The starting design was a 114-residue nanobody directed at a DUF4369 domain-containing protein from Bacteroidota, possibly a single domain of it. It lay against a largely hydrophobic patch of the target's strands, with CDR2 supplying most of the contact.

Target sequence: MKAFLVFVLLLTSGLSYGQKIRFKISNHKDTTVNLVRYFGKGLFYSDTAEMKNGIIEFDGSKQKAGILALFMPDQKMLEFVYNNEEISIEATYPDLMGTTKVKKSEENTVFIEYVRFMNSKLVQANNYRE

Starting design: QVQLVESGGGLVQAEGSLRLSCLVSGDVSGNYTMGWYRQAPGKQREFVARIFSNGLLLYADSVRGRFTISKDNSKKTLYLQMGSLQPEDTAVYYCRLEDGRDYWGQGTQVTVSS

This is the structural model for those sequences.
Amino acid sequence: MKAFLVFVLLLTSGLSYGQKIRFKISNHKDTTVNLVRYFGKGLFYSDTAEMKNGIIEFDGSKQKAGILALFMPDQKMLEFVYNNEEISIEATYPDLMGTTKVKKSEENTVFIEYVRFMNSKLVQANNYRE
Amino acid sequence: QVQLVESGGGLVQAEGSLRLSCLVSGDVSGNYTMGWYRQAPGKQREFVARIFSNGLLLYADSVRGRFTISKDNSKKTLYLQMGSLQPEDTAVYYCRLEDGRDYWGQGTQVTVSS
């Protein structure tokens, strides 16, 4: 009956954990920042975090897969994708989208290139276009 | 069912002010976003201002510094305080509410004369 106990250990794999969503924003004082999510054509509040010494962390377990945006207090924003992977992104205020450097996330490397190539005006226009 | 009714539009001279109101009735889900949009003749509807469920505000560049969005939960009313109005602000202004569903008011006309 030894085979029964070995089978139980395989059920604890990582289906139950969230991923860290981390930003490093240079050239900005400590502040409160917001995370918003796109759903359909709408934009919704998702989470709030503190930026301390440029470091911002969000808990990915609170997020569903999709397009999100980091919002600064002055409405400057950084769009990214979350697909249940660890994210590490750096940028320099005030030109967040133009200075974005993806340290961790293959999907965001592609996404940021697409956004930058297709014209950063698409990101700017999301605040003013419906 | 959620219903939105705008009021407060009218004719105003350039540099003038108006306050729009949007009365909300019905049941609204917990995480929602409200906003104001406008449509000038011959143009597509455009975003003006948004208030998120946590109180975060967002403005179109064309109105930032001149318009203020706010909400009074006790009166179930969304406001848009419009200042320094210009002829290009002339439009029908619409209230919007999203709670996973998408609701629009019928609109209120704002006309800014020179």

Residues are numbered sequentially along each chain, not by an antibody scheme. In CDR1, Asn31 and Thr33 hydrogen-bonded to the backbone of target Tyr45 and Leu43, respectively. In CDR2, Phe52 and Asn54 met at target Tyr45, Leu56 and Leu58 covered target Phe71, and the backbone of Tyr59 hydrogen-bonded to target Gln75. From CDR3, Glu98 rested on target Phe44. All structures and binding outcomes described here were computed, and none has been measured.

The first design changed Asn54 to Ser. The asparagine had hydrogen-bonded to target Asn34 and packed on target Tyr45. The edit was predicted to weaken binding greatly, and no reliable pose emerged. Serine is polar but shorter, and probably could not reach both partners.

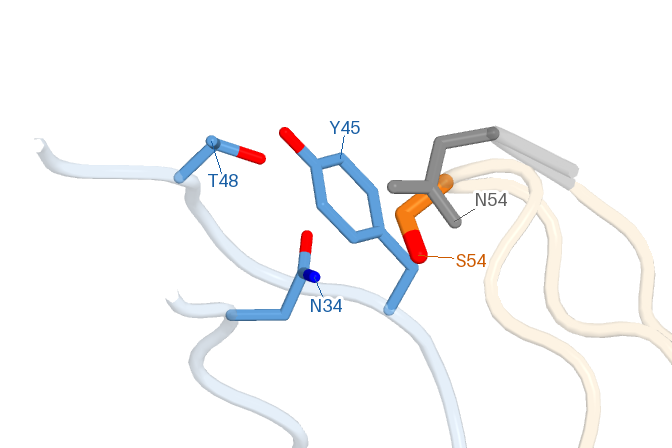
Asn54 to Ser, laid onto the earlier pose near target Asn34, Tyr45 and Thr48, with the old side chain gray, the new one orange and target residues blue. Only one of the repeated predictions is pictured each time, with dashes for its possible hydrogen bonds; only those that persist from model to model count as bonds in the text.

Phe52 to Met replaced a ring that lay against target Val36, Leu43, Phe44 and Tyr45. In this variant the modelled association was weaker than in the running best, and the pose was uncertain. Methionine is hydrophobic too, but a flexible chain may fill this site less well than a flat ring.

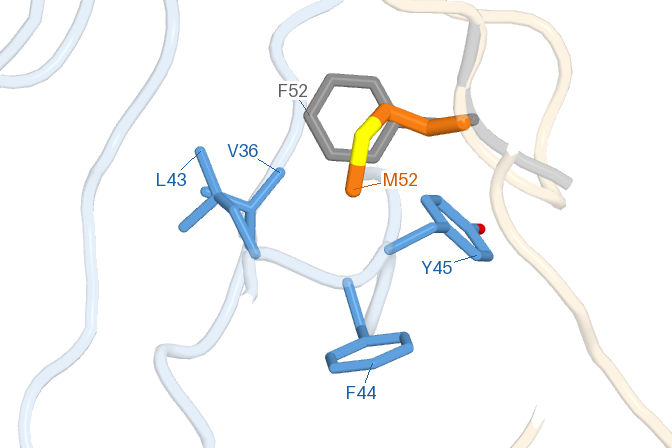
Phe52 to Met, laid onto the earlier pose beside target Val36, Leu43, Phe44 and Tyr45.

Asn54 to Met returned to the residue touching target Asn34 and Tyr45. Following this edit, the target was expected to be bound far worse, and the binder could not be placed with confidence. Together with serine, this suggested that neither polarity nor packing alone could replace the amide.

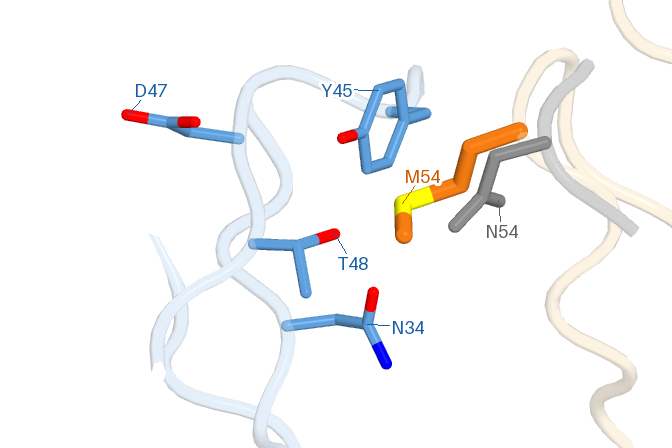
Asn54 to Met, overlaid on the earlier pose near target Asn34, Tyr45, Asp47 and Thr48.

Glu98 to Met altered the CDR3 residue resting on target Phe44. Its computed effect on binding was strongly unfavorable, with no dependable pose. Although methionine might seem a natural partner for an aromatic ring, the acidic group apparently mattered in a way the packing contact did not reveal.

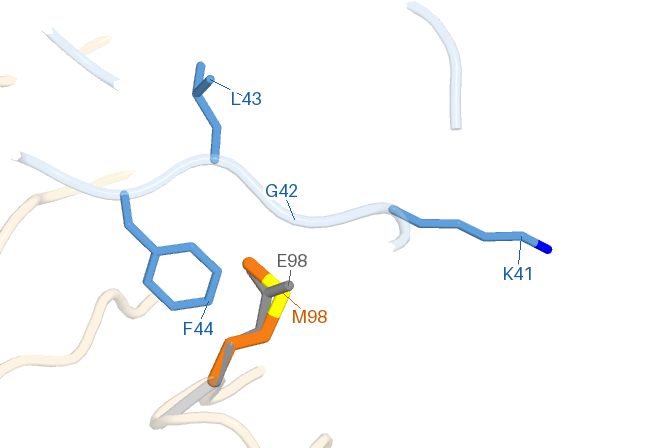
Glu98 to Met, overlaid on the earlier pose beside target Lys41, Gly42, Leu43 and Phe44.

Arg96 to Val replaced a CDR3 residue that only grazed target Lys41. The variant showed a gain in predicted affinity and became the running best. Valine made no lasting target contact, but framework Arg64 gained a hydrogen bond to the backbone of target Asp74. Removing a positive charge near a lysine may have relieved repulsion and let the binder settle.

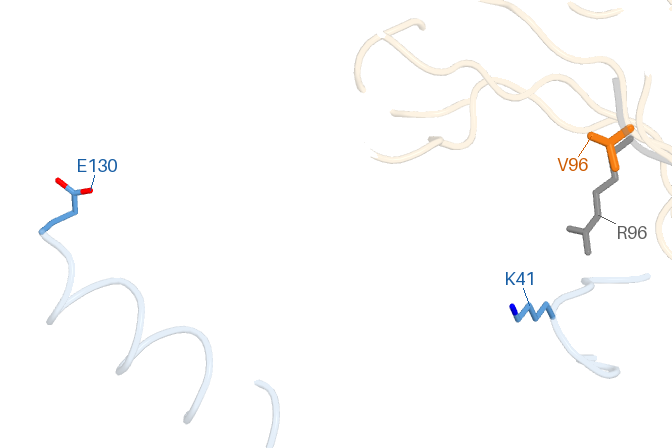
Arg96 to Val, with target Lys41 and Glu130.

The next design combined Asn31 to Thr with Phe52 to Tyr. Asn31 had been bonded to the backbone of target Tyr45 and by now also packed on target Phe44, while Phe52 covered the patch around target Leu43. The predicted advantage lay heavily with the running best, and the variant had no reliable pose. Threonine may have missed the backbone bond, or the tyrosine hydroxyl may have crowded the patch.

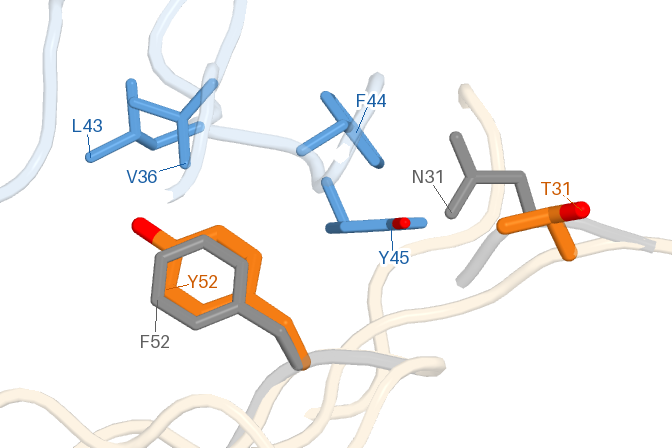
Phe52 to Tyr and Asn31 to Thr, laid onto the earlier pose near target Val36, Leu43, Phe44 and Tyr45.

Leu57 to Ile changed a CDR2 residue that brushed target Phe71 and Gln75. The edit was predicted to weaken binding. Isoleucine brushed only Gln75, and the bond from Arg64 to target Asp74 disappeared. Branching close to the backbone may have shifted this stretch of CDR2.

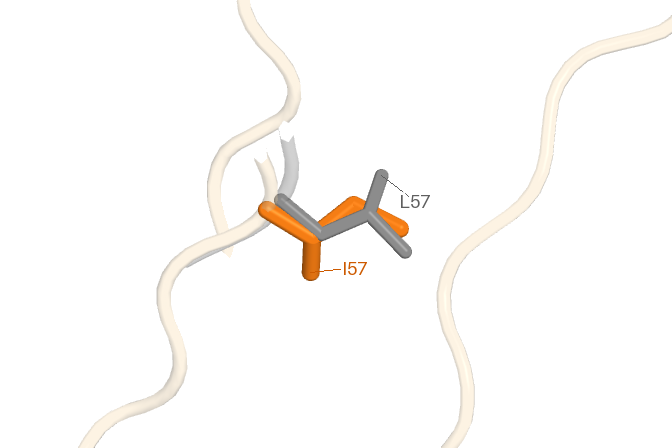
Leu57 to Ile, with no target residue close enough to be drawn.

Gly100 to Tyr added a ring where CDR3 had scarcely reached target Phe39 and Phe44. In this variant the modelled association was weaker than in the running best. The tyrosine packed on Phe39, but Asn31 lost its packing on target Phe44 and Leu56 left target Phe71. The new contact seems to have cost more elsewhere than it supplied.

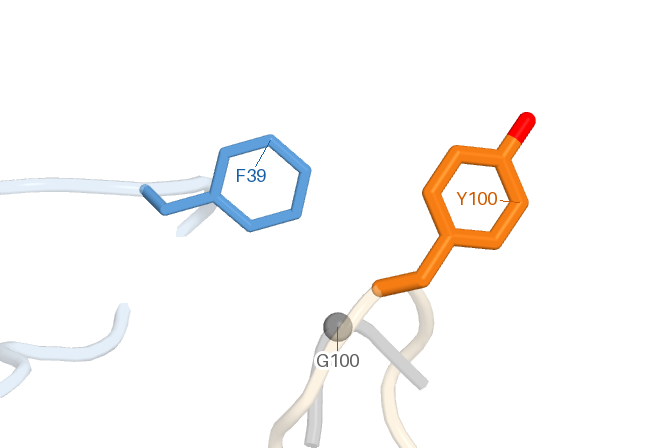
Gly100 to Tyr, with target Phe39.

Phe52 to Tyr was then paired with Glu98 to Asn, altering the ring on the hydrophobic patch and the acid beside it, both of which touched target Phe44. The target was expected to be bound far worse, and no pose was well supported. The added hydroxyl and the lost charge were both plausible causes, but could not be separated.

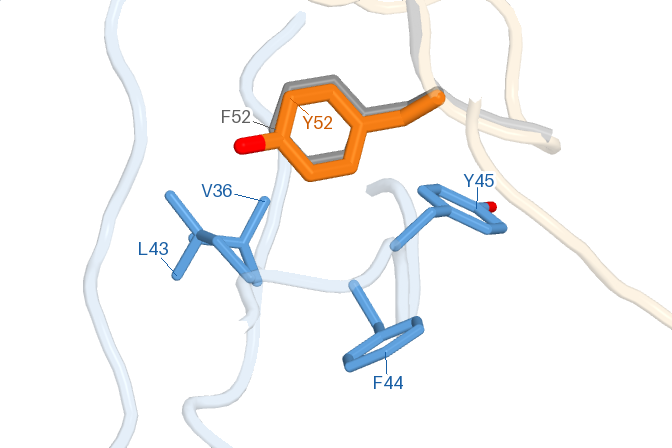
Phe52 to Tyr, overlaid on the earlier pose beside target Val36, Leu43, Phe44 and Tyr45.

Asn54 to Lys with Tyr59 to Glu put charges in place of the residues that hydrogen-bonded to target Asn34 and Gln75, respectively. The computed effect was strongly unfavorable, and the placement was uncertain. Tyr59 had bonded through its backbone, which glutamate retains, so lysine was the likelier cause, although neither edit was tested alone.

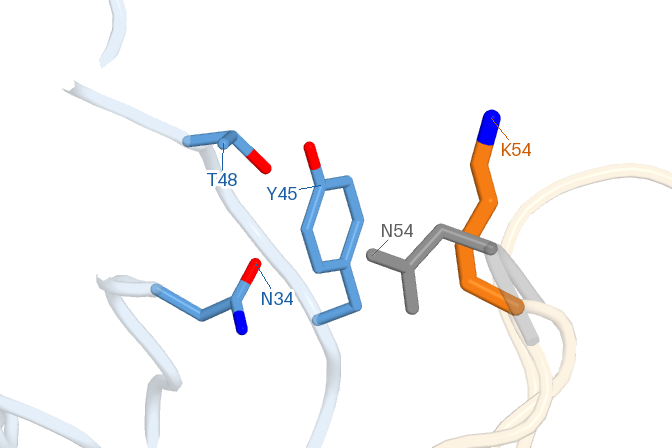
Asn54 to Lys, with target Asn34, Tyr45 and Thr48.

Tyr32 to Arg with Phe52 to Leu replaced a CDR1 ring that skimmed target Phe44 and the CDR2 ring spanning target Val36 to Tyr45. Predicted affinity fell sharply, and no reliable pose remained. Leucine may have underfilled the patch, as methionine appeared to, but the arginine could also have disturbed CDR1.

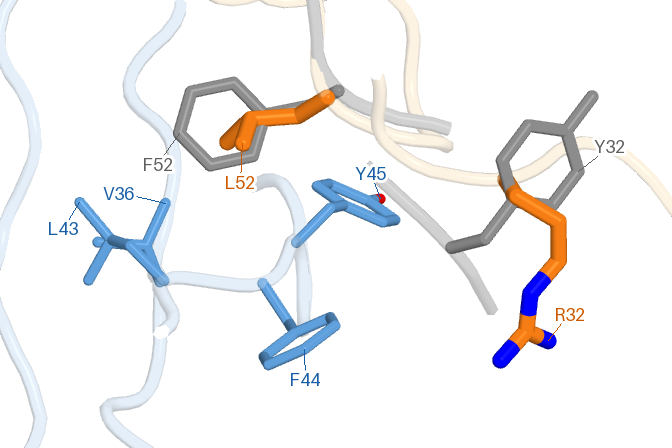
Phe52 to Leu and Tyr32 to Arg, laid onto the earlier pose near target Val36, Leu43, Phe44 and Tyr45.

Asn31 to Glu accompanied Leu56 to Tyr. Asn31 had engaged target Phe44 and the Tyr45 backbone, and Leu56 had packed on target Asn34 and Phe71. The prediction favored the running best by a wide margin and gave no dependable pose. Both replacements were larger, and either might have overfilled a close-fitting site.

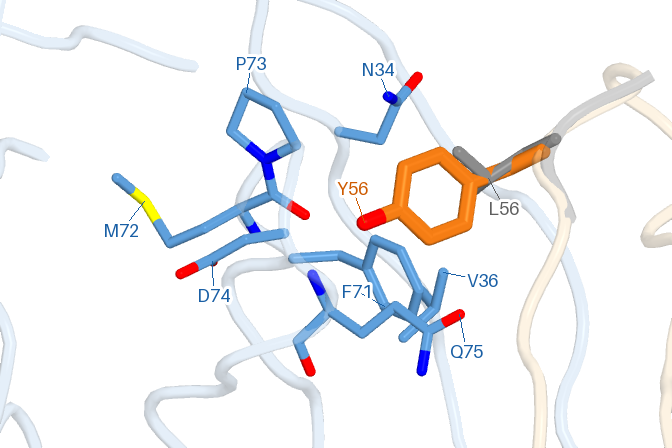
Leu56 to Tyr, overlaid on the earlier pose near target Asn34, Val36, Phe71 and Gln75.

Leu58 to Asn was combined with Gly100 to Tyr. The leucine had packed on target Phe71 and Gln75, while the glycine barely reached target Phe39 and Phe44. Together the edits were predicted to strengthen binding, and both were carried forward. Asn58 kept only the contact with Phe71, and Tyr100 packed on Phe39. Asn31 again lost its packing on target Phe44, but Leu56 stayed on Phe71 and Phe52 now reached it too. Since Tyr100 alone had fared worse, Asn58 evidently tipped the balance, perhaps by letting CDR2 sit closer, though it was never tested without the tyrosine.

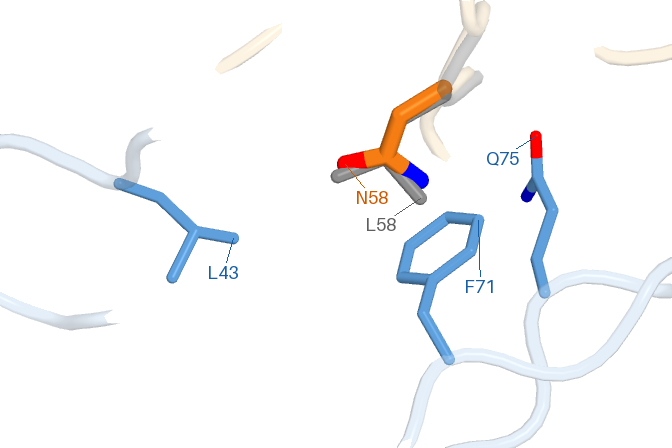
Leu58 to Asn, with target Leu43, Phe71 and Gln75.

Leu57 to Phe enlarged the residue lying lightly against target Phe71 and Gln75. In this variant the modelled association was much weaker than in the running best. The ring itself made no firmer contact. Asn58 gained packing on target Gln75 and Arg64 a hydrogen bond to it, but the bonds from Asn54 to target Asn34 and from Arg64 to target Asp74 were lost. As with isoleucine, a different shape here appeared to displace the neighbors.

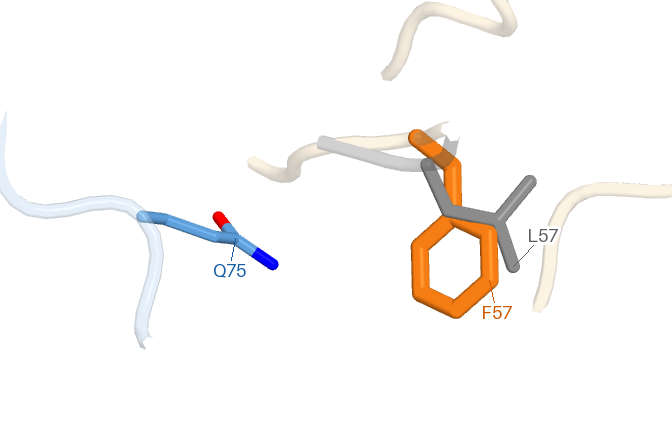
Leu57 to Phe, with target Gln75.

Ser53 to Gly with Asp99 to Thr changed two marginal residues, the former near target Tyr45 and the latter near target Phe39 and Phe44. The target was expected to be bound far worse. Both new residues remained marginal, and Glu98 gained a hydrogen bond to the backbone of target Leu43, but Asn54 lost its bond to target Asn34. Glycine may have loosened the turn carrying Asn54, although a role for threonine could not be excluded.

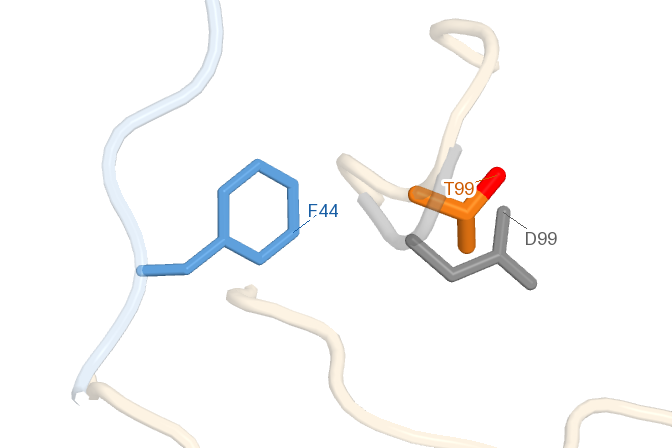
Asp99 to Thr, with target Phe44.

Glu98 to Asp shortened the acid resting on target Phe44. The computed effect was favorable, and this design became the running best. Aspartate kept that contact, while Asn31 regained packing on the same ring and Tyr100 acquired it. The shorter side chain probably made room for its neighbors while keeping the charge that methionine and asparagine had lacked.

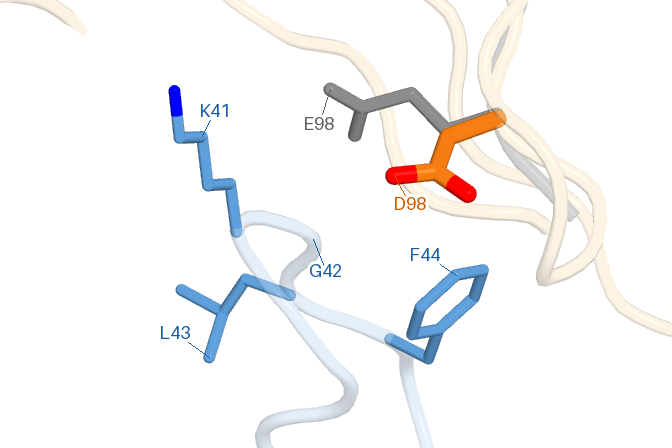
Glu98 to Asp, with target Lys41, Gly42, Leu43 and Phe44.

Asn54 to Trp with Asp99 to Val replaced the amide engaging target Asn34 and Tyr45 and an acid that grazed target Phe44. The variant suffered a large loss of predicted affinity and had no reliable pose. Tryptophan probably could not reproduce the amide's fit, in keeping with the other edits at position 54, though valine may have contributed.

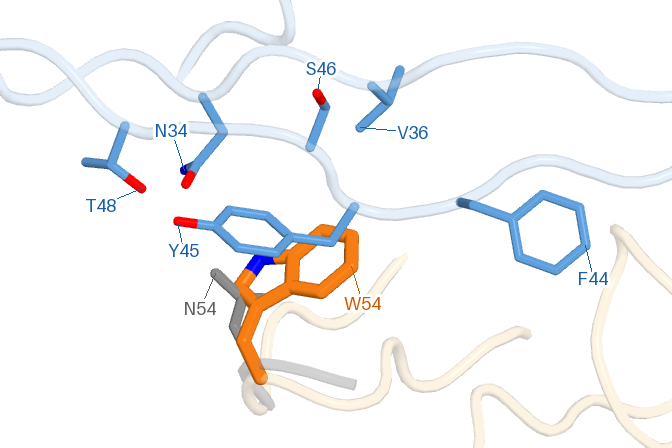
Asn54 to Trp, laid onto the earlier pose near target Asn34, Val36, Phe44 and Tyr45.

The best design overall carried Leu58 to Asn, Arg96 to Val, Glu98 to Asp and Gly100 to Tyr. It was predicted to bind far better than the starting design, with a confidently modelled interface that also included Arg50 packing on target Leu43.

Final design: QVQLVESGGGLVQAEGSLRLSCLVSGDVSGNYTMGWYRQAPGKQREFVARIFSNGLLNYADSVRGRFTISKDNSKKTLYLQMGSLQPEDTAVYYCVLDDYRDYWGQGTQVTVSS

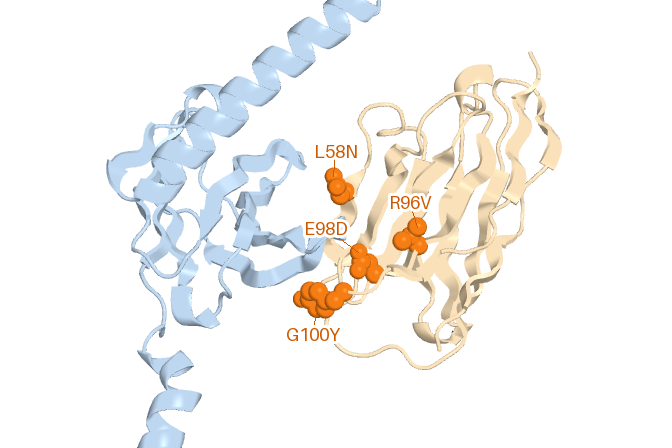
The whole final complex, with the target pale blue, the binder pale orange and side chains that differ from the start as orange spheres.

For this target, the predictions favored phenylalanine at binder position 52, covering target Val36, Leu43, Phe44, Tyr45 and Phe71, and asparagine at 54, hydrogen-bonded to target Asn34. Every design that replaced either fared worse. Around that core, the best design kept Asn31 and Thr33 bonded to the target's backbone, Leu56 on target Phe71, and Tyr59 and Arg64 bonded to target Gln75 and Asp74, respectively. In CDR3, the predictions preferred valine to arginine at 96, a short acid at 98 against target Phe44, and tyrosine at 100 against target Phe39 and Phe44, provided that asparagine occupied position 58. They argued against removing the charge at 98, reshaping Leu57 despite its slight contact, and gaining new contacts at the expense of the hydrogen bonds from Asn54 and Arg64.